Interviewer: Which surface of the target does this nanobody cover?

Designer: The target is a MerR family transcriptional regulator from Burkholderiales. The nanobody covers its N-terminal stretch, rich in valine and threonine, the helix that follows, and an arginine-rich patch on a later helix. The structures and shifts in binding described here are all predictions, not measurements.

Interviewer: The target sequence is: MTVTKTSVTVTTVLTEDTVLTVQELSTICCVEPAQVAALVGEGALDPVAGSGPDEWRFSGTALRRARQAFRLSRDFELSPAGAALALDLLDQIEQLRAQLRR

The starting nanobody is: QVQLQESGGGSVQAGGSLTLSCAASGYTSSIYAIGWFRQAPGKENEGVAAILTMSDSPTYADSVKGRFTISRDNAKDTVYLRMNSLKPEDTAIYYCASADKDNQDDDDFGYWGQGTQVTVSS

Numbering runs sequentially along each chain, without an antibody scheme. What happens with the binder changes p.Leu52Met + p.Ser55Glu + p.Asp105Gln?

Designer: In CDR2, Leu52 rests against target Leu14 and Leu20, and Ser55 hydrogen-bonds to target Glu24. In CDR3, Asp105 forms a salt bridge with target Arg74. The design ranks far worse and has no reliable pose. Adding negative charge near a glutamate while removing it near an arginine may contribute.

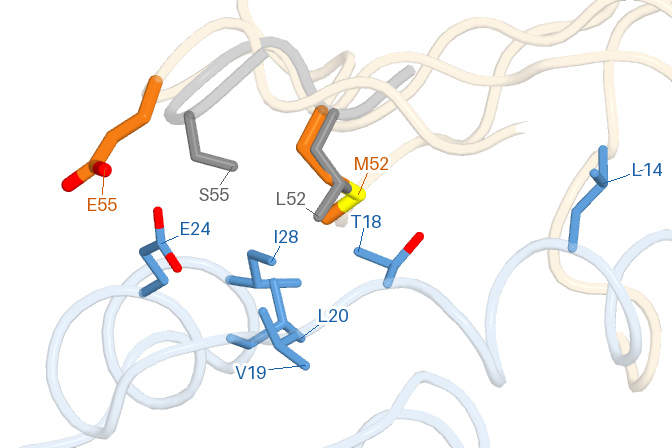
Binder changes p.Leu52Met + p.Ser55Glu near target Leu14, Leu20 and Glu24, with old side chains gray, new ones orange and target residues blue. Here and below, any dashes link polar atoms that lie close in one sampled model; the text follows the consensus of the predictions, so the two can differ.

Interviewer: What about p.Ala33Leu + p.Asp108Glu?

Designer: Ala33, in CDR1, has no stable contact, while Asp108, in CDR3, grazes target Lys5, Thr6, Val8 and Thr9. The pair is predicted to boost binding and gives the new working design. Leu33 reaches target Val10 and Leu14, Glu108 only brushes target Val10, and neighboring contacts rearrange. Added hydrophobic packing is a likely reason, though neither change is isolated.

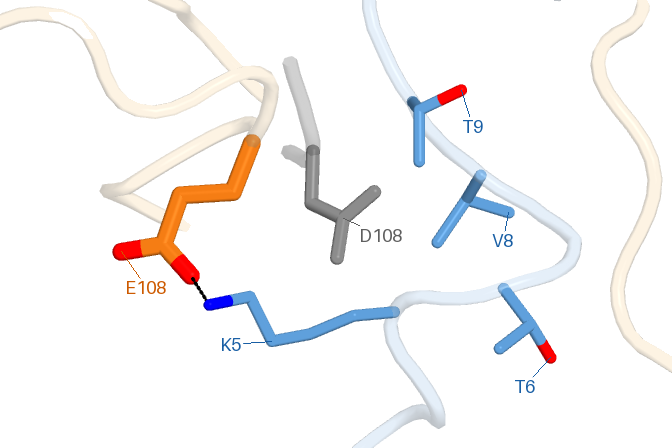
Binder change p.Asp108Glu beside target Lys5, Thr6, Val8 and Thr9.

Interviewer: And p.Leu33Gly + p.Met54Leu?

Designer: Leu33 covers target Val10 and Leu14, and Met54, in CDR2, lies against target Gln23 and Glu24. This is expected to reduce affinity sharply. Gly33 loses contact, Leu54 meets target Glu24, Thr27 and Ile28, and the pose shifts. Removing the side chain at 33 may take away a support.

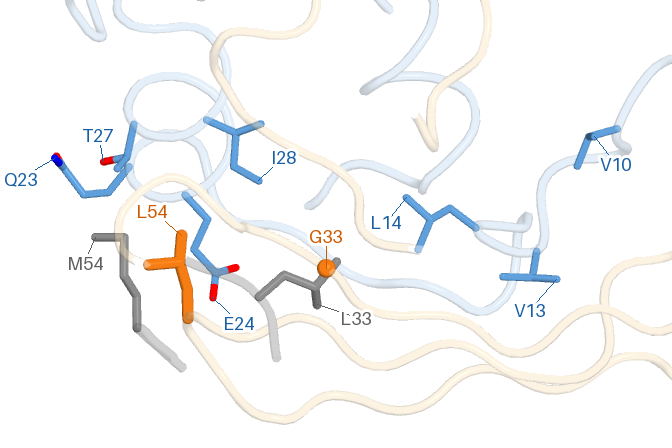
Binder changes p.Leu33Gly + p.Met54Leu with target Val10, Leu14, Glu24 and Thr27.

Interviewer: How does p.Leu52Val + p.Lys101Arg + p.Asp107Arg fare?

Designer: Leu52 now touches target Leu20 and Glu24, and Lys101, in CDR3, target Thr27. Asp107 hydrogen-bonds along target Thr9, Val10 and Thr11 and pairs with target Arg67. The design is far inferior by the score and cannot be placed confidently. Arginine at 107 would plausibly repel target Arg67.

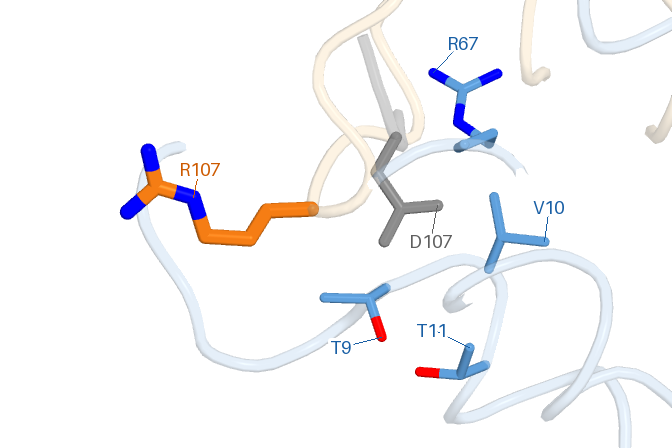
Binder change p.Asp107Arg among target Thr9, Val10, Thr11 and Arg67.

Interviewer: What comes of p.Asp56Gly + p.Lys101Pro?

Designer: Asp56, in CDR2, makes no lasting contact, and Lys101 leans on target Thr27. The pair is predicted to be beneficial and joins the working design. Gly56 stays out of contact and Pro101 just skims target Thr27 and Cys30, so contacts don't explain the gain. Altered loop shape might.

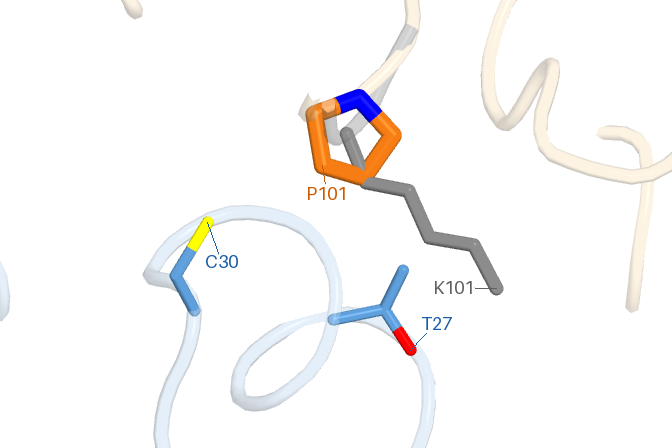
Binder change p.Lys101Pro near target Thr27 and Cys30.

Interviewer: And p.Pro101Ala + p.Asp107Leu?

Designer: Pro101 is at the edge of contact, whereas Asp107 holds its hydrogen bonds and salt bridge. The design ranks worse. Ala101 meets target Thr27. Leu107 keeps the backbone bond to target Val10 and lies against target Leu63 and Arg67, but that packing probably cannot replace the carboxylate's interactions.

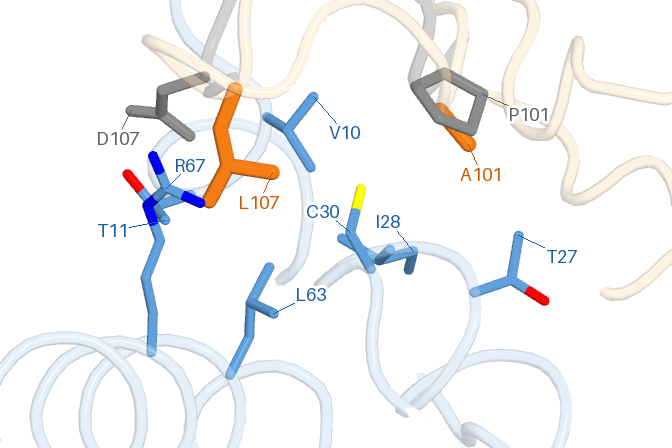
Binder changes p.Pro101Ala + p.Asp107Leu with target Val10, Thr27, Leu63 and Arg67.

Interviewer: What about p.Ser57Thr + p.Asp102Leu + p.Gln104Leu?

Designer: Ser57, in CDR2, brushes target Val19. In the working design, neither CDR3 residue has a steady partner. The set is predicted to be neutral and is not kept. Thr57 makes the same faint contact and neither leucine engages, which fits the lack of effect.

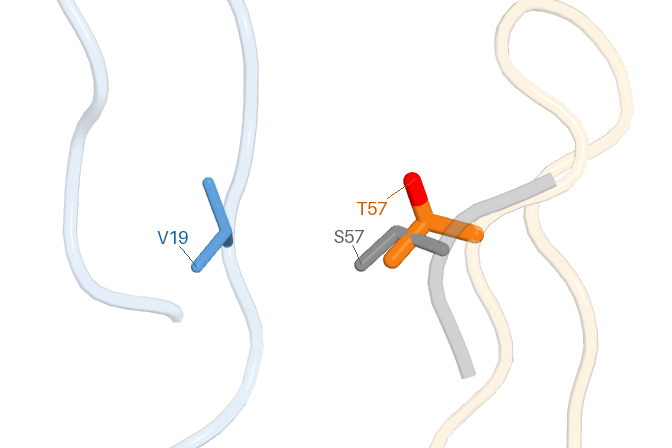
Binder change p.Ser57Thr beside target Val19.

Interviewer: And p.Ala50Val + p.Asp106Thr?

Designer: Ala50, in CDR2, scarcely reaches target Val13, and Asp106, in CDR3, grazes target Arg67. The design ranks about the same, so the working design stands. Val50 settles against target Val13 while Thr106 has no stable contact, so small effects may cancel.

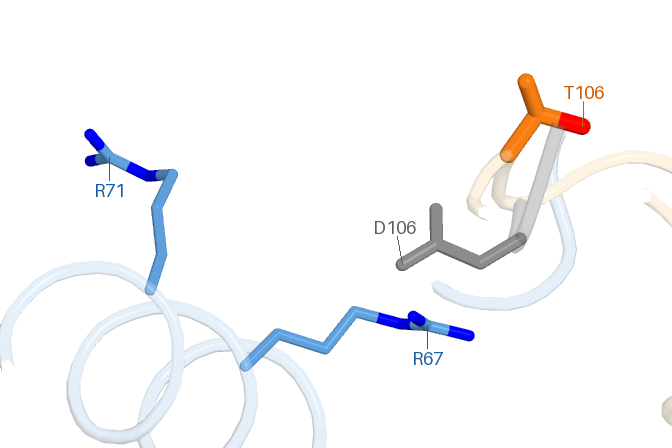
Binder change p.Asp106Thr near target Arg67 and Arg71.

Interviewer: How about p.Leu52Met + p.Asp106Gln + p.Asp107Ser?

Designer: Leu52 sits on target Leu20 and Glu24, Asp106 skims target Arg67, and Asp107 has its polar network. The set is predicted to diminish binding greatly. Met52 keeps the same partners and Gln106 reaches target Cys30, but Ser107 retains only the backbone bond to target Val10. Losing that network is the likeliest cause.

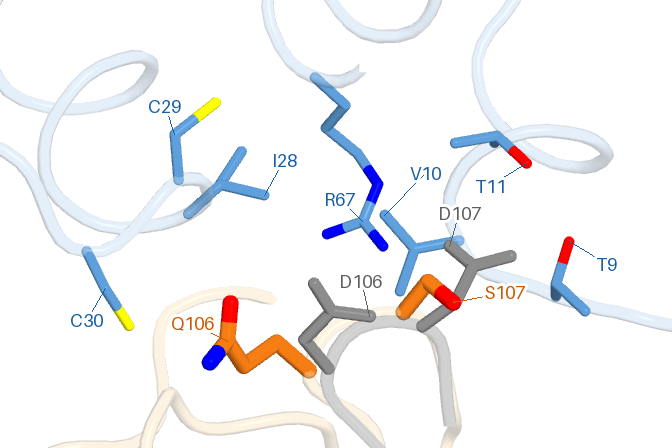
Binder changes p.Asp106Gln + p.Asp107Ser with target Thr9, Val10, Thr11, Cys30 and Arg67.

Interviewer: What happens with p.Pro58Thr + p.Asp102Leu + p.Gln104Leu?

Designer: None of the old residues contacts the target steadily. The combination is expected to enhance affinity and becomes the working design. Leu104 nestles among target Cys29, Arg67, Phe70 and Arg71, its backbone hydrogen-bonding to that Arg67. Leu102 brushes target Cys30, and Thr58, in CDR2, has no stable contact. Burying Leu104 probably helps, but the same leucines were neutral alongside p.Ser57Thr, and contacts don't explain why they engage here.

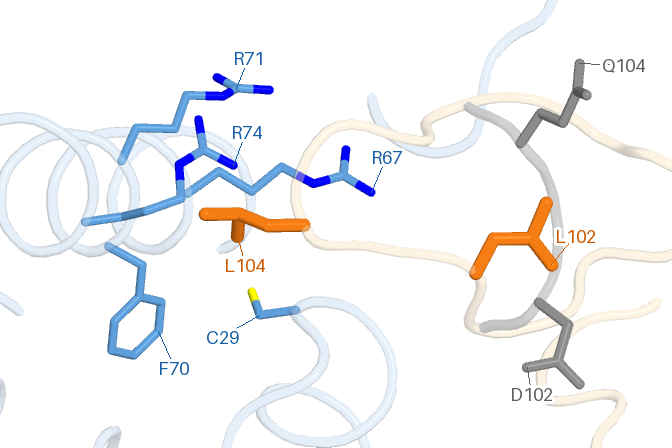
Binder changes p.Asp102Leu + p.Gln104Leu near target Cys29, Arg67, Phe70 and Arg71, with the old binder laid onto the new pose.

Interviewer: And p.Tyr32Ile + p.Leu104Glu + p.Asp107Ile?

Designer: Tyr32, in CDR1, spans target Val10 and Ile28, Leu104 occupies the patch by target Phe70, and Asp107 links the target's threonines to its Arg67. The design ranks far worse. Ile32 touches only target Ile28, Glu104 trades its packing for a salt bridge to target Arg74, and Ile107 lacks the side-chain bonds. The new bridge apparently cannot offset these losses.

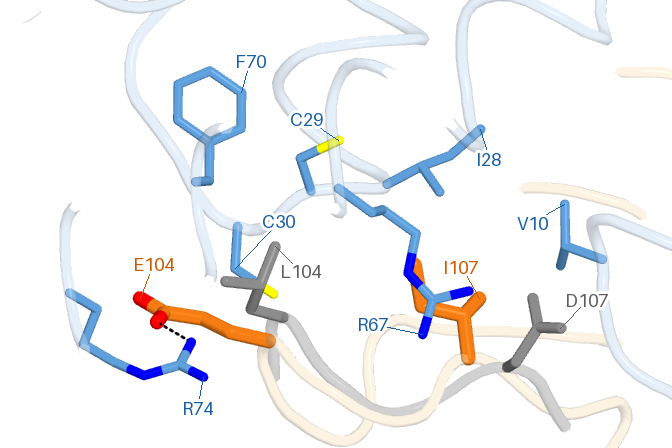
Binder changes p.Leu104Glu + p.Asp107Ile with target Val10, Arg67, Phe70 and Arg74.

Interviewer: What of p.Leu52Phe + p.Ala99Gly?

Designer: Leu52 contacts target Leu20 and Glu24, and Ala99, in CDR3, lightly touches target Val10. The pair is predicted to be strongly deleterious. Without a dependable pose the reason is uncertain: the ring may crowd its site, or glycine may loosen CDR3.

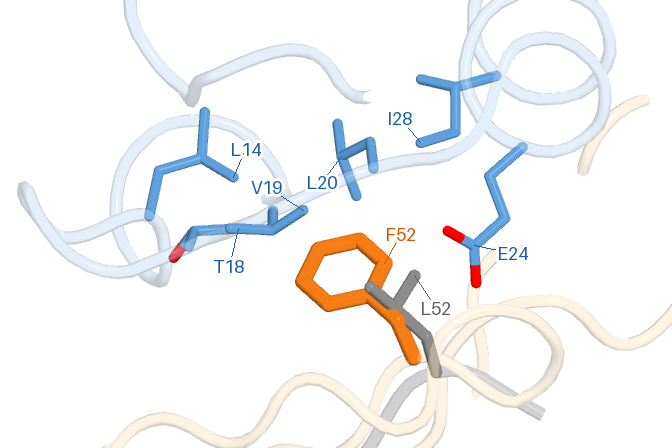
Binder change p.Leu52Phe among target Leu14, Leu20, Glu24 and Ile28.

Interviewer: And p.Leu104Ala + p.Phe109Thr?

Designer: Leu104 fills its patch, and Phe109, also in CDR3, lies across target Thr9, Val10 and Val13. By the score, this design is far inferior. Neither smaller residue holds a contact, and the binder shifts, suggesting that hydrophobic bulk matters at one or both sites.

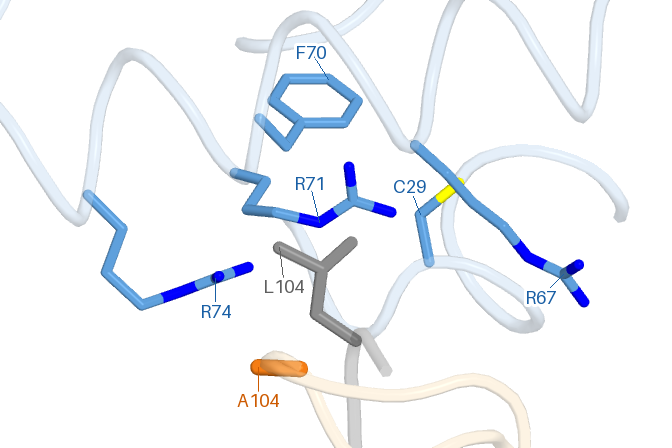
Binder change p.Leu104Ala near target Cys29, Arg67, Phe70 and Arg71.

Interviewer: How does p.Pro101Glu + p.Asp106Tyr fare?

Designer: Pro101 now rests on target Thr27, and Asp106's backbone hydrogen-bonds to target Arg67. The pair is expected to reduce affinity substantially. Glu101 still meets target Thr27 and Tyr106 finds target Cys30, but Leu104 loses target Cys29 and Arg67. The changes may reshape the loop that presents it.

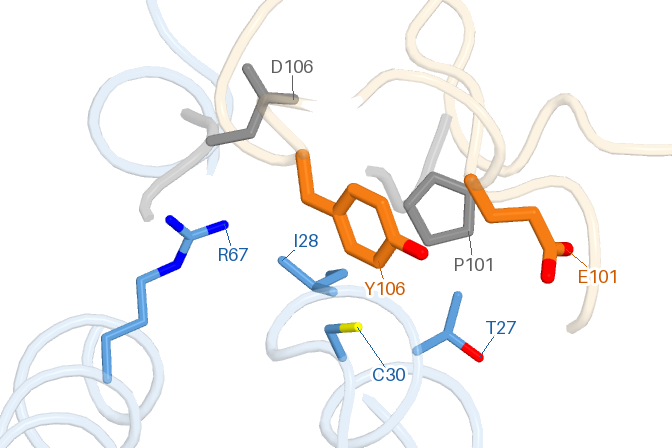
Binder changes p.Pro101Glu + p.Asp106Tyr with target Thr27, Cys30 and Arg67.

Interviewer: What about p.Tyr32Leu + p.Asn103Leu + p.Leu104Arg?

Designer: Tyr32 bridges target Val10 and Ile28, Asn103 grazes target Ile28 and Cys30, and Leu104 sits by target Phe70. This ranks far worse. Leu32 keeps only target Ile28, Leu103 and Arg104 find no steady partner, and binder Asp105 loses its salt bridges to target Arg71 and Arg74. A positive charge probably suits this arginine-lined patch poorly.

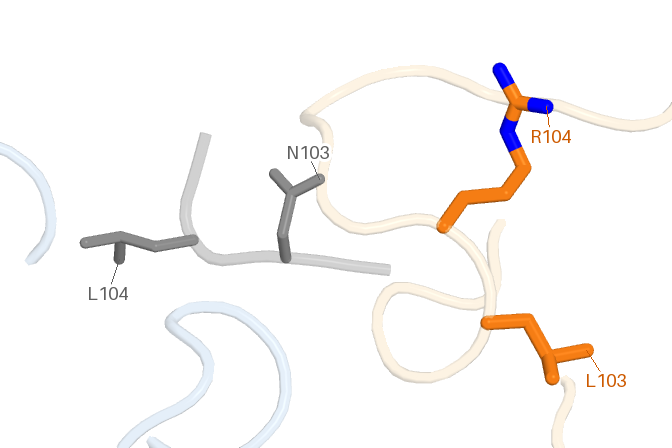
Binder changes p.Asn103Leu + p.Leu104Arg, with the old binder laid onto the new pose and no target residue close enough to draw.

Interviewer: And p.Leu102Phe + p.Asp107Ser?

Designer: Leu102 only skims target Cys30, while Asp107 ties target Thr9, Thr11 and Arg67 together. The pair is predicted to diminish binding severely. Phe102 has no lasting contact, Ser107 keeps just its backbone bond to target Val10, and Leu104 loses target Cys29 and Arg67. The aspartate may therefore also steady the neighboring packing.

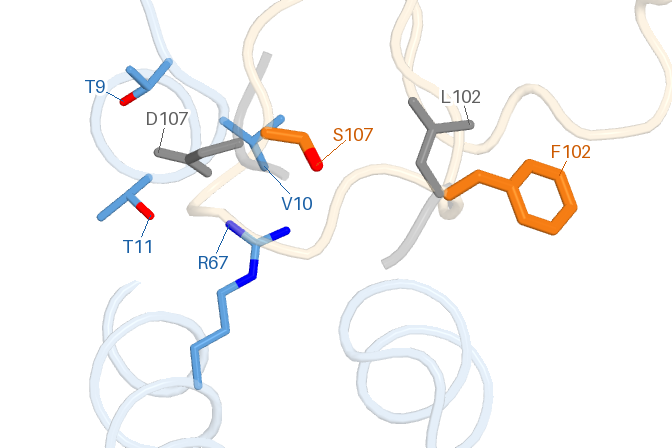
Binder changes p.Leu102Phe + p.Asp107Ser with target Thr9, Val10, Thr11 and Arg67.

Interviewer: Which design is best overall?

Designer: The one carrying p.Ala33Leu + p.Asp56Gly + p.Pro58Thr + p.Lys101Pro + p.Asp102Leu + p.Gln104Leu + p.Asp108Glu. It ranks far better than the start, with a confidently predicted interface.

Its sequence is: QVQLQESGGGSVQAGGSLTLSCAASGYTSSIYLIGWFRQAPGKENEGVAAILTMSGSTTYADSVKGRFTISRDNAKDTVYLRMNSLKPEDTAIYYCASADPLNLDDDEFGYWGQGTQVTVSS

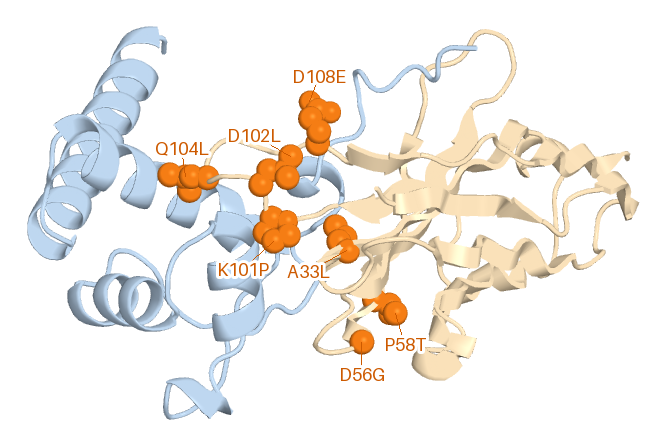
The whole final complex, with the target pale blue, the binder pale orange and side chains that differ from the start as orange spheres.

Interviewer: What does this target want from a binder?

Designer: The changes come in groups, so each position's role is an inference. The predictions favor aspartate at binder position 107, where a short carboxylate serves target Thr9, Thr11 and Arg67 at once. Every design replacing it ranks worse, whether with arginine, leucine, isoleucine or serine.

They also favor hydrophobic cover around target Val10 from binder Tyr32, Leu33 and Phe109, with Leu52 against target Leu20. At the arginine patch they favor Leu104 tucked beside target Phe70, with Asp105 pairing with target Arg71 and Arg74. Binder Pro101 and Asp106 may help hold that loop in place.

The predictions argue against shrinking the side chains at binder positions 32, 33 and 109, replacing Leu52, putting a small or charged residue at 104, and giving up the carboxylate at 107.